The target is lysozyme from Enterobacter bugandensis: MGVKHKAAICSTAAILAIAFGLPEFEHSRLSPQGYELLTHAEGCRRQPYQCSAGVWTNGIGHTQNVSPDTRVTDEQIARNLLQDIRIAESHVQRCIRTPLTPGQYDAFVSFAFNVGGGAFCRSTLVKKAQAGDIIGSCRELERWVNAGGKPVSGLIARRRNEVAHCLGQSL

The starting antibody Fv, with heavy (H:) and light (L:) chains each numbered sequentially, is: VH: QVQLKQSGPGLVQPSQSLSITCTVSGFSLTDYAVHWVRQSPGKGLEWLGLIEADGSKLYSPAFISRLSISEDNSKSQVFFKMNSLQADDTAIYFCARGRPEYNRGYMAYWGQGTSVTVSS VL: DIVMTQSQKFMSTTVGDRVSITCKASQNIYKLIAWYQQKPGQSPKLLIYSASKRHTGVPDRFTGSGSGTDFTLTISNMQSEDLADYFCQQNYNPDMLTFGGGTKLEIK

Predicted starting complex, target first:
């Protein structure tokens, strides 16, 4: 039986249950559904792994101070998630100064978390959001499906979920 | 000291509009969301909507067609307007501010309430 | 909409007793629940947020517990000033906050 495999994978729902009880969550604008959207897309691993860019990663997409020997508790995974989301929120808030719908905000934080602040802030998505083009800005997410120059099914699925959330639609 | 003060009691005729002003002190509207909640004997506490620190608005689906929330940050005021009142809109209407988080909805500070009667 | 159910509308108790008020959510809300106290003629007063955290100034005889769908507000060493209505409120869906129907606590 894969005991090592089960110990290497964590439950995003269990991590969110911890995160939503922490004081740091009280300062996050991202909705609970935005957290679910983002963590579903990122997944959760206790054991460090290298992402597609070769960066050591653990928890829910966490890269800061991660080496092959790093070990973290579920509480530390939750705290790391809250810190990393605050950073993504700061990018969205800095680069879009006009009001966003709750769906736009959540989807854009998930997107900025994934692609980083630089790519986010230079995107046509941000230009359209600044112009008040809600539908157009949400649809720009559909363009961000490549890794290594070619479409990736995981990114296609992620962007579909982000677009639906951005527009307030159920999947 | 955080305070929310509401305009006085109202008697409203059926099909007319309700307007309430919530004047805040001890905090800035640019830092906190303000919620509106009503309380009636038949339906208890009902969340109506909010205005965010950034001025964006969110309305409960049951009220979105007849509710308008706005603000004047320079006067520290939030304005509540609801149209087409009926008898079952008779309630106490509250404005409330959350804890120092965004629209997480833990409403630590409440106005005194505005008693609204819609004559039948 | 997320339905918050307080199955007991009225509860009778005596000073010094332990009282537990329950609230059930129609779906998982994690720990995203608040409890409010409302005395006659007054505005609601926040007691508990995030399922178990006491708001500033709330006596430690008030405790909250639960996660997921089942939540409890417990008052140990019941005092006469605790005569009030108690409401739960979910904070999981920020686009549509909903309240329980309330539990009126009465002293025998």
């Amino acid at each position: 039986m894969g005991v090592k495999h089960k110990a290497a994978i964590c439950s995003t729902a269990a991590i969110l249950a911890i995160a939503f009880g922490l004081p740091e969550f009280e300062h996050s604008r991202l909705s609970p559904q935005g957290y679910e959207l983002l963590t579903h897309a990122e997944g959760c691993r206790r054991q460090p792994y290298q992402c597609s860019a070769g960066v050591w990663t653990n928890g829910i997409g966490h890269t800061q101070n991660v080496s092959p020997d790093t070990r973290v508790t579920d509480e530390q995974i939750a705290r790391n998630l809250l810190q990393d989301i605050r950073i993504a929120e700061s990018h969205v808030q800095r680069c879009i100064r006009t009001p966003l719908t709750p769906g736009q905000y959540d989807a854009f934080v998930s997107f900025a978390f994934n692609v980083g602040g630089g790519a986010f802030c230079r995107s046509t998505l941000v230009k359209k959001a600044q112009a008040g083009d809600i539908i157009g800005s949400c649809r720009e997410l559909e363009r961000w499906v490549n890794a290594g120059g070619k479409p990736v099914s995981g990114l296609i699925a992620r962007r579909r979920n982000e677009v639906a959330h951005c527009l307030g639609q159920s999947l | 000291q955080v305070q929310l003060k509401q305009s006085g009691p109202g008697l409203v005729q059926p099909s007319q509009s309700l307007s309430i002003t919530c004047t805040v002190s001890g905090f800035s509207l640019t830092d906190y969301a303000v919620h509106w909640v009503r309380q009636s004997p038949g339906k208890g506490l009902e969340w109506l909507g909010l205005i965010e620190a950034d001025g964006s608005k969110l309305y409960s689906p049951a009220f979105i067609s007849r509710l308008s929330i706005s603000e004047d940050n320079s006067k520290s005021q939030v304005f509540f307007k609801m149209n087409s009142l009926q008898a079952d809109d008779t309630a106490i209407y509250f404005c409330a501010r959350g804890r120092p988080e965004y629209n997480r909805g833990y409403m630590a500070y409440w106005g005194q309430g505005t008693s609204v009667t819609v004559s039948s | 909409d997320i339905v918050m159910t307080q199955s007991q509308k009225f509860m009778s108790t005596t000073v010094g007793d332990r009282v537990s008020i329950t609230c059930k959510a129609s779906q998982n809300i994690y720990k995203l629940i608040a409890w409010y106290q409302q005395k006659p003629g007054q505005s609601p007063k926040l007691l508990i947020y995030s399922a178990s955290k006491r708001h500033t100034g709330v006596p430690d005889r008030f405790t909250g517990s639960g996660s997921g769908t089942d939540f409890t507000l417990t008052i140990s060493n019941m005092q006469s000033e605790d005569l009030a209505d108690y409401f739960c409120q979910q904070n999981y869906n920020p686009d549509m906050l909903t309240f329980g129907g309330g539990t009126k606590l009465e002293i025998k």

Every structure and binding outcome here is a computed prediction, not a measurement.

What happens with phenylalanine in place of H:Leu58, alanine in place of H:Tyr102 and glutamine in place of L:Tyr92? H:Leu58 grazes Pro102 (target residues carry no prefix), and H:Tyr102 rests on Ser28 and Arg29. L:Tyr92 covers Pro32, Gln33 and Glu36, hydrogen-bonding to Glu36 and, through its backbone, to Gln33.

The modelled interaction gets much weaker, and no reliable pose emerges. Lost aromatic packing is a plausible cause.

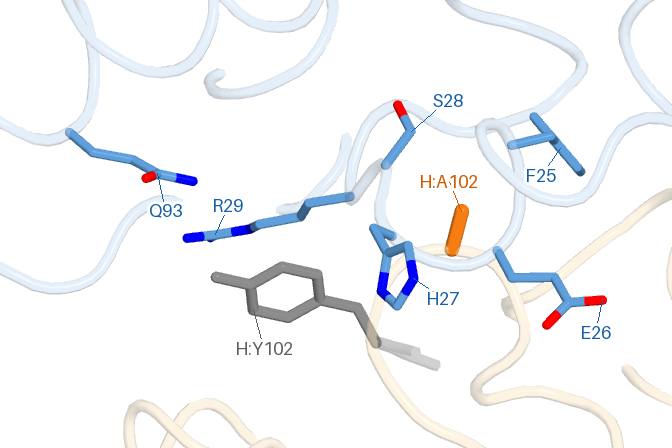
Alanine (orange) in place of H:Tyr102 (gray), overlaid on the earlier pose near target Ser28 and Arg29 (blue). Here and below, any dashes link polar atoms that lie close in one sampled model; only those that persist from model to model count as bonds in the text.

How does the starting design respond to isoleucine in place of H:Tyr102 and serine in place of L:Tyr92, which changes those same tyrosine contacts?

It ranks far lower and cannot be confidently placed. Serine is probably too small to cover Pro32 and Gln33, though either swap could be responsible.

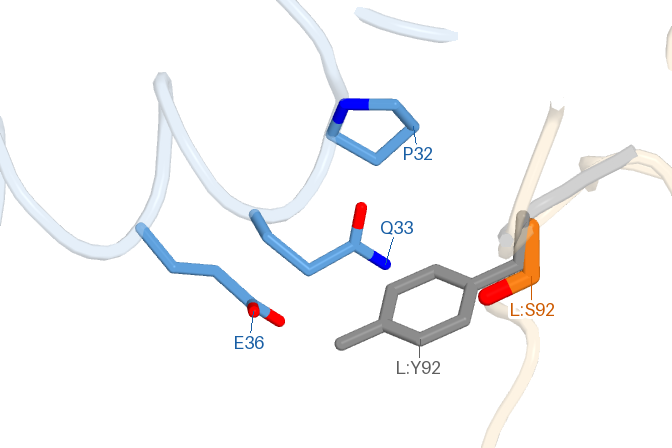
Serine in place of L:Tyr92, overlaid on the earlier pose beside Pro32, Gln33 and Glu36.

What about aspartate in place of L:Tyr49, a framework residue lying against Glu26, with arginine in place of L:Tyr92, beside Glu36?

This step is predicted to be very damaging, leaving the binding geometry uncertain. Aspartate may repel Glu26, and arginine may imitate a ring poorly despite its complementary charge.

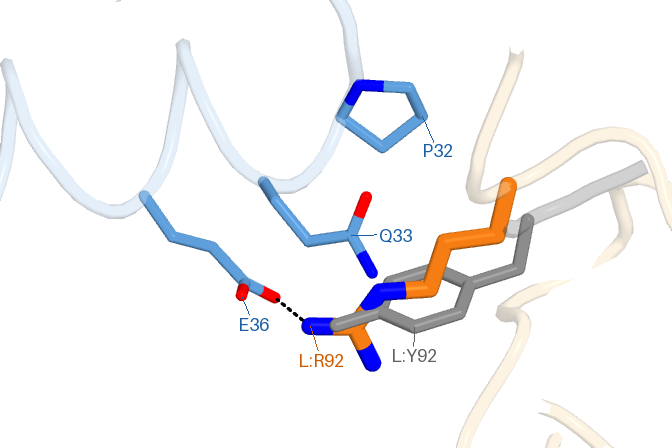
Arginine in place of L:Tyr92, with Pro32, Gln33 and Glu36.

H:Asp54 forms a salt bridge with Arg29, while H:Arg104 has no steady partner. What follows from tyrosine in place of H:Asp54, glutamate in place of H:Arg104 and histidine in place of L:Tyr92, over Pro32?

The combination is computed to be highly unfavorable, with no dependable pose. Tyrosine cannot preserve the charge pair, and histidine's smaller, polar ring may pack less well.

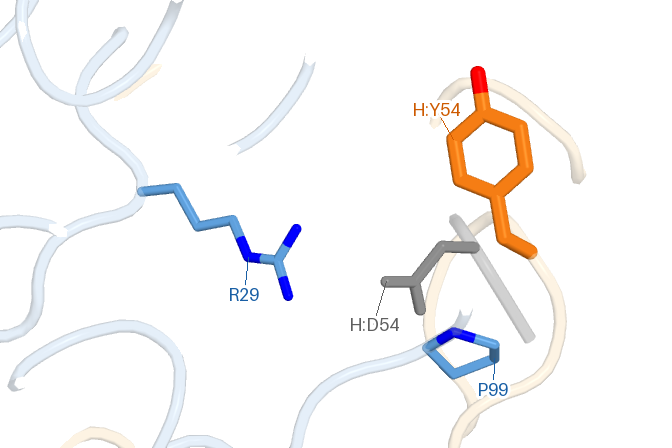
Tyrosine in place of H:Asp54, overlaid on the earlier pose near Arg29 and Pro99.

H:Pro100 brushes His27, and L:Leu32 nestles against Phe20, Phe25 and Pro32. How do isoleucine in place of H:Pro100 and valine in place of L:Leu32 fare?

They are predicted to weaken binding greatly. H:Ile100 gains packing against Glu26 and His27, but L:Val32 misses Phe25, and L:Pro94 loses Pro32. The shorter valine may underfill this hydrophobic patch.

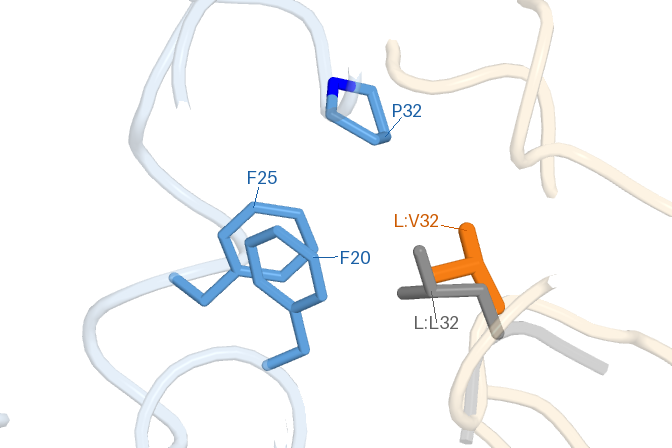
Valine in place of L:Leu32, with Phe20, Phe25 and Pro32.

What comes of proline in place of both H:Glu101 and H:Arg104, with arginine in place of L:Lys53? H:Glu101 skims Glu26 and His27, H:Arg104 is unengaged, and L:Lys53 hydrogen-bonds to the Gly21 backbone.

The variant ranks far lower and has no convincing placement. Arginine keeps lysine's charge, so the likelier cause is the prolines constraining the CDR-H3 loop.

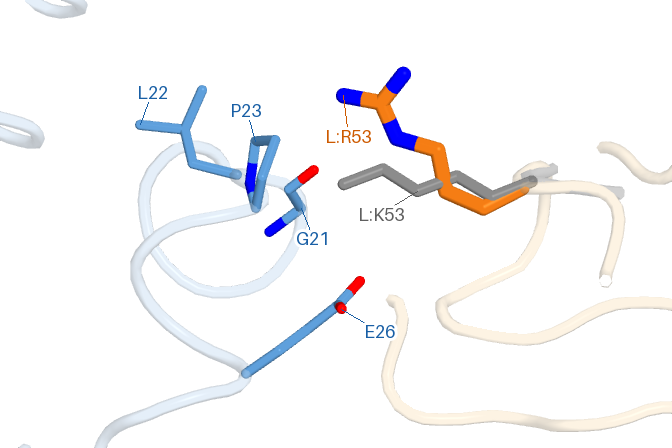
Arginine in place of L:Lys53, overlaid on the earlier pose near Gly21 and Glu26.

What is the effect of glutamate in place of the unpartnered H:Arg104, isoleucine in place of L:Lys53 at Gly21, and tryptophan in place of L:Tyr92 over Pro32?

Predicted binding weakens sharply, and the pose is unresolved. Isoleucine's side chain cannot donate a hydrogen bond and tryptophan may be too bulky, but the charge reversal could also matter.

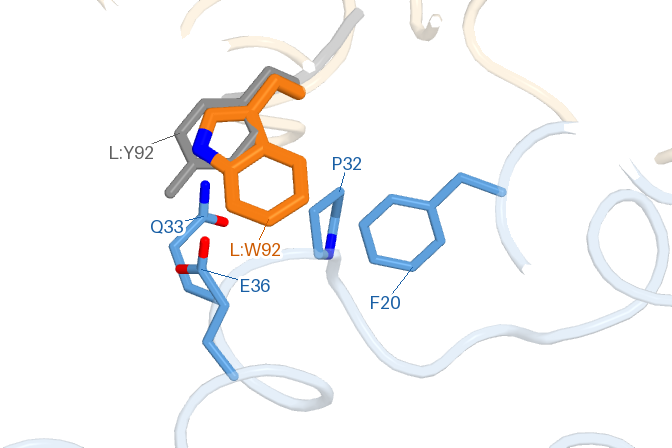
Tryptophan in place of L:Tyr92, overlaid on the earlier pose by Phe20, Pro32, Gln33 and Glu36.

How does the design fare with methionine in place of H:Tyr102, which lies on Ser28 and Arg29, and leucine in place of the unengaged H:Arg104?

These swaps are predicted to be severely damaging. Without a trustworthy pose, one can only suggest that this loop needs polar groups facing a polar stretch of target.

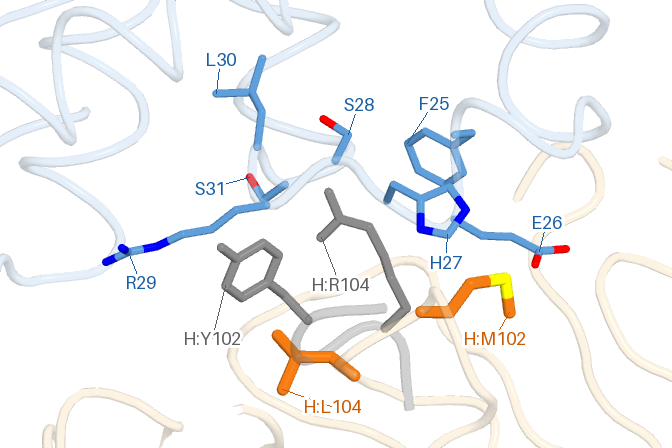
Methionine in place of H:Tyr102 and leucine in place of H:Arg104, overlaid on the earlier pose along Phe25 to Ser31.

L:Tyr30 lies along Ala13, Leu16, Ala17 and Phe20 and hydrogen-bonds to Glu36, while L:Pro94 meets Ser31 and Pro32. What do isoleucine in place of L:Tyr30 and glutamine in place of L:Pro94 do?

The modelled interaction becomes far weaker, with no settled arrangement. Isoleucine lacks tyrosine's reach and hydroxyl, and removing proline may loosen CDR-L3.

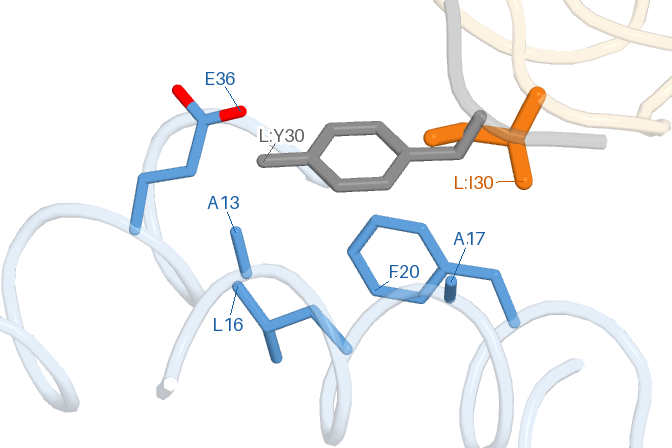
Isoleucine in place of L:Tyr30, with Ala13, Leu16, Ala17, Phe20 and Glu36.

And arginine in place of L:Tyr30 on that same helix, with proline in place of H:Asp54, the partner of Arg29, and leucine in place of the free H:Arg104?

This set is computed to be strongly unfavorable and yields no reliable pose. Arginine probably suits the nonpolar helix face poorly, and proline cannot form the salt bridge.

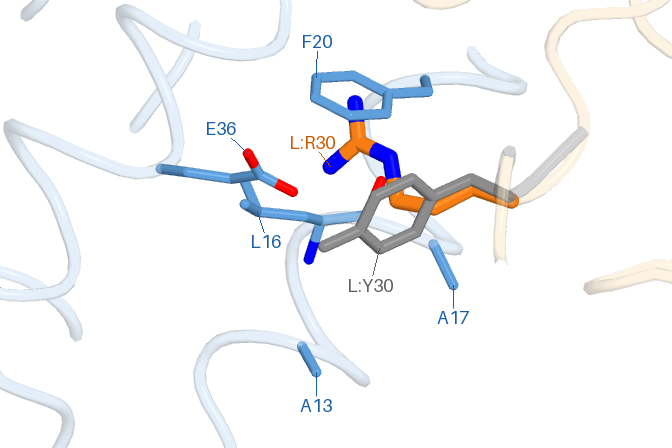
Arginine in place of L:Tyr30, overlaid on the earlier pose near Leu16, Phe20 and Glu36.

What results from arginine in place of H:Asn103, which has no stable contact, and phenylalanine in place of L:Tyr92, which covers Pro32, Gln33 and Glu36?

The pair is predicted to be advantageous, and both swaps enter the working design. L:Phe92 keeps the packing and the backbone bond to Gln33 without hydrogen-bonding to Glu36, suggesting that the ring matters more than the hydroxyl. H:Arg103 only skims Glu26 to Arg29.

The pose shifts: H:Glu52 gains a salt bridge with Arg29 and H:Trp47 meets Pro102, while H:Arg99 loses its bridge to Glu26, H:Tyr102 leaves Arg29 and L:Leu32 leaves Phe25. Neither swap can be credited alone.

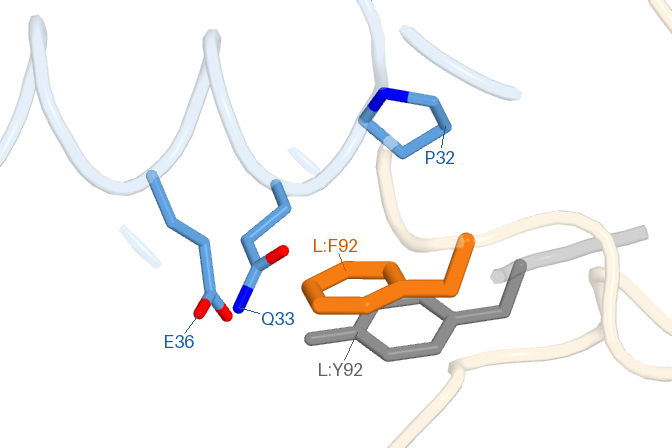
Phenylalanine in place of L:Tyr92, with Pro32, Gln33 and Glu36.

H:Tyr102 now rests on Glu26, and L:Leu32 on Phe20 and Pro32. How does the working design take phenylalanine in place of H:Tyr102, methionine in place of L:Leu32 and valine in place of the new L:Phe92?

It ranks far lower, with no credible pose. Losing the ring over Pro32 and Gln33 is a likely contributor, though this step does not isolate it.

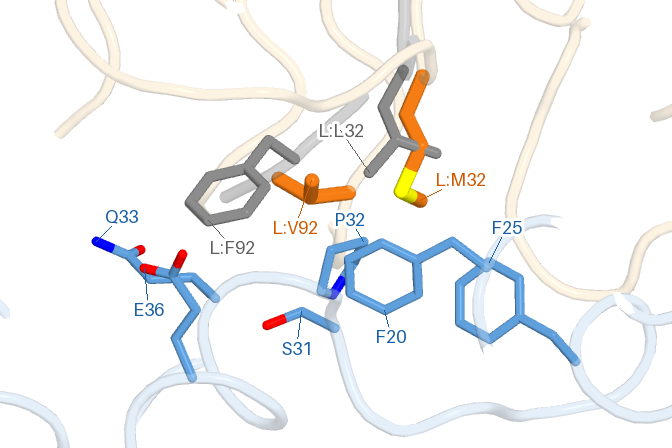
Valine in place of L:Phe92 and methionine in place of L:Leu32, overlaid on the earlier pose near Phe20, Pro32 and Gln33.

What about lysine in place of both H:Leu58 and H:Arg103, plus phenylalanine in place of L:Leu32? H:Leu58 now contacts Arg29, Leu100 and Tyr105, H:Arg103 grazes Glu26 to Arg29, and L:Leu32 meets Phe20 and Pro32.

The modelled interaction gets weaker. In a shifted pose, L:Phe32 reaches Phe25 and H:Arg104 bonds to the Ser28 backbone, but neither lysine holds a contact. H:Glu52 also loses Arg29 and H:Trp47 loses Pro102, so the losses apparently outweigh the gains.

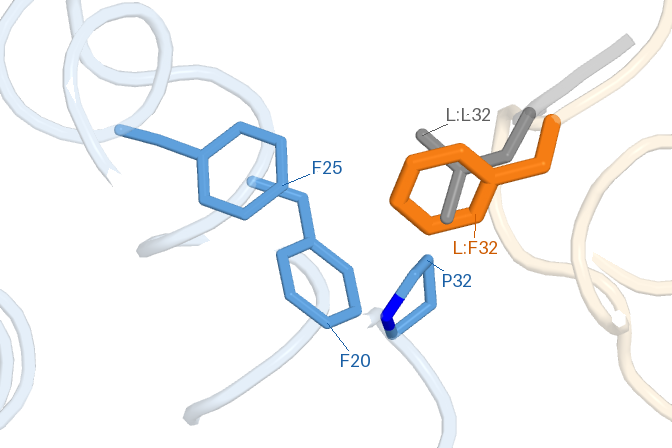
Phenylalanine in place of L:Leu32, with Phe20, Phe25 and Pro32.

What happens with serine in place of H:Pro100, threonine in place of H:Tyr102 and arginine in place of L:Lys53? Of these, only H:Tyr102 has a steady contact in the working design, with Glu26.

The swaps are predicted to strengthen binding, and all are carried forward. As the pose moves, H:Ser100 and H:Thr102 hydrogen-bond to the Glu26 backbone, and L:Arg53 to that of Gly21. H:Arg99 regains its Glu26 salt bridge and H:Glu101 bonds to His27, while H:Trp47 releases Pro102 and H:Lys57 releases Pro99 and Leu100. Small polar side chains may let CDR-H3 settle against the target's backbone, although individual contributions remain unknown.

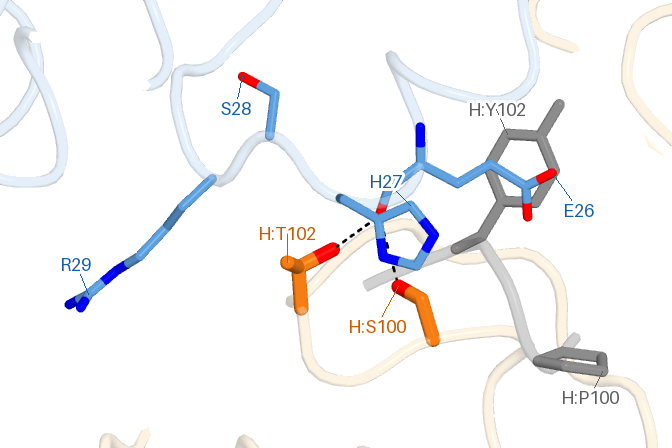
Threonine in place of H:Tyr102 and serine in place of H:Pro100 beside Glu26 to Arg29, with the old binder overlaid on the new pose.

H:Glu52 pairs with Arg29, and L:Ser50 brushes Phe20. H:Arg104 now lies against Phe25 and Glu26 and bonds to the backbone of Ser28, Arg29 and Leu30. What follows from aspartate in place of H:Glu52, glutamate in place of H:Arg104 and arginine in place of L:Ser50?

The step is computed to be unfavorable. L:Arg50 engages Leu22, Phe25 and Glu26, and some packing appears elsewhere, but H:Asp52 and H:Glu104 hold no steady contacts. H:Asp54 also loses its salt bridge, and H:Ser100 its hydrogen bond. Aspartate may fall short of Arg29, and glutamate cannot replace arginine as a donor to backbone carbonyls.

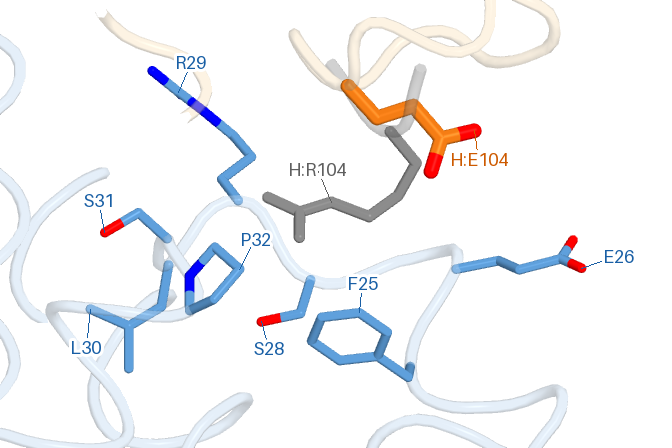
Glutamate in place of H:Arg104, near Phe25, Glu26, Ser28, Arg29 and Leu30.

The best design carries H:Ser100, H:Thr102, H:Arg103, L:Arg53 and L:Phe92, has a confidently predicted interface and ranks far higher than the start: VH: QVQLKQSGPGLVQPSQSLSITCTVSGFSLTDYAVHWVRQSPGKGLEWLGLIEADGSKLYSPAFISRLSISEDNSKSQVFFKMNSLQADDTAIYFCARGRSETRRGYMAYWGQGTSVTVSS VL: DIVMTQSQKFMSTTVGDRVSITCKASQNIYKLIAWYQQKPGQSPKLLIYSASRRHTGVPDRFTGSGSGTDFTLTISNMQSEDLADYFCQQNFNPDMLTFGGGTKLEIK

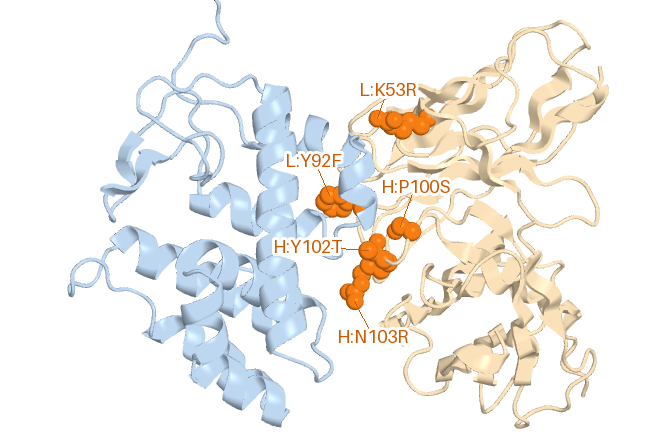
The final complex, with the target pale blue, the binder pale orange and changed side chains as orange spheres.

The predictions favor hydrophobic packing from the light chain: L:Tyr30 on Leu16, Ala17 and Phe20 with a hydrogen bond to Glu36, L:Leu32 among Phe20, Phe25 and Pro32, a phenyl ring at L:92 over Pro32 and Gln33, and L:Pro94 on Ser31. Elsewhere they favor polar partners: acidic H:Glu52 and H:Asp54 for Arg29, basic H:Arg99 for Glu26, and H:Glu101 for His27. Exposed target backbone is met by small hydroxyl-bearing residues at H:100 and H:102 and arginines at H:104 and L:53.

Because every step combines swaps, the cautions are inferences. The predictions disfavor small, strongly polar or oversized residues at L:92, replacing L:Tyr30, L:Leu32 or H:Arg104, and gaining new contacts at the expense of the salt bridges to Arg29.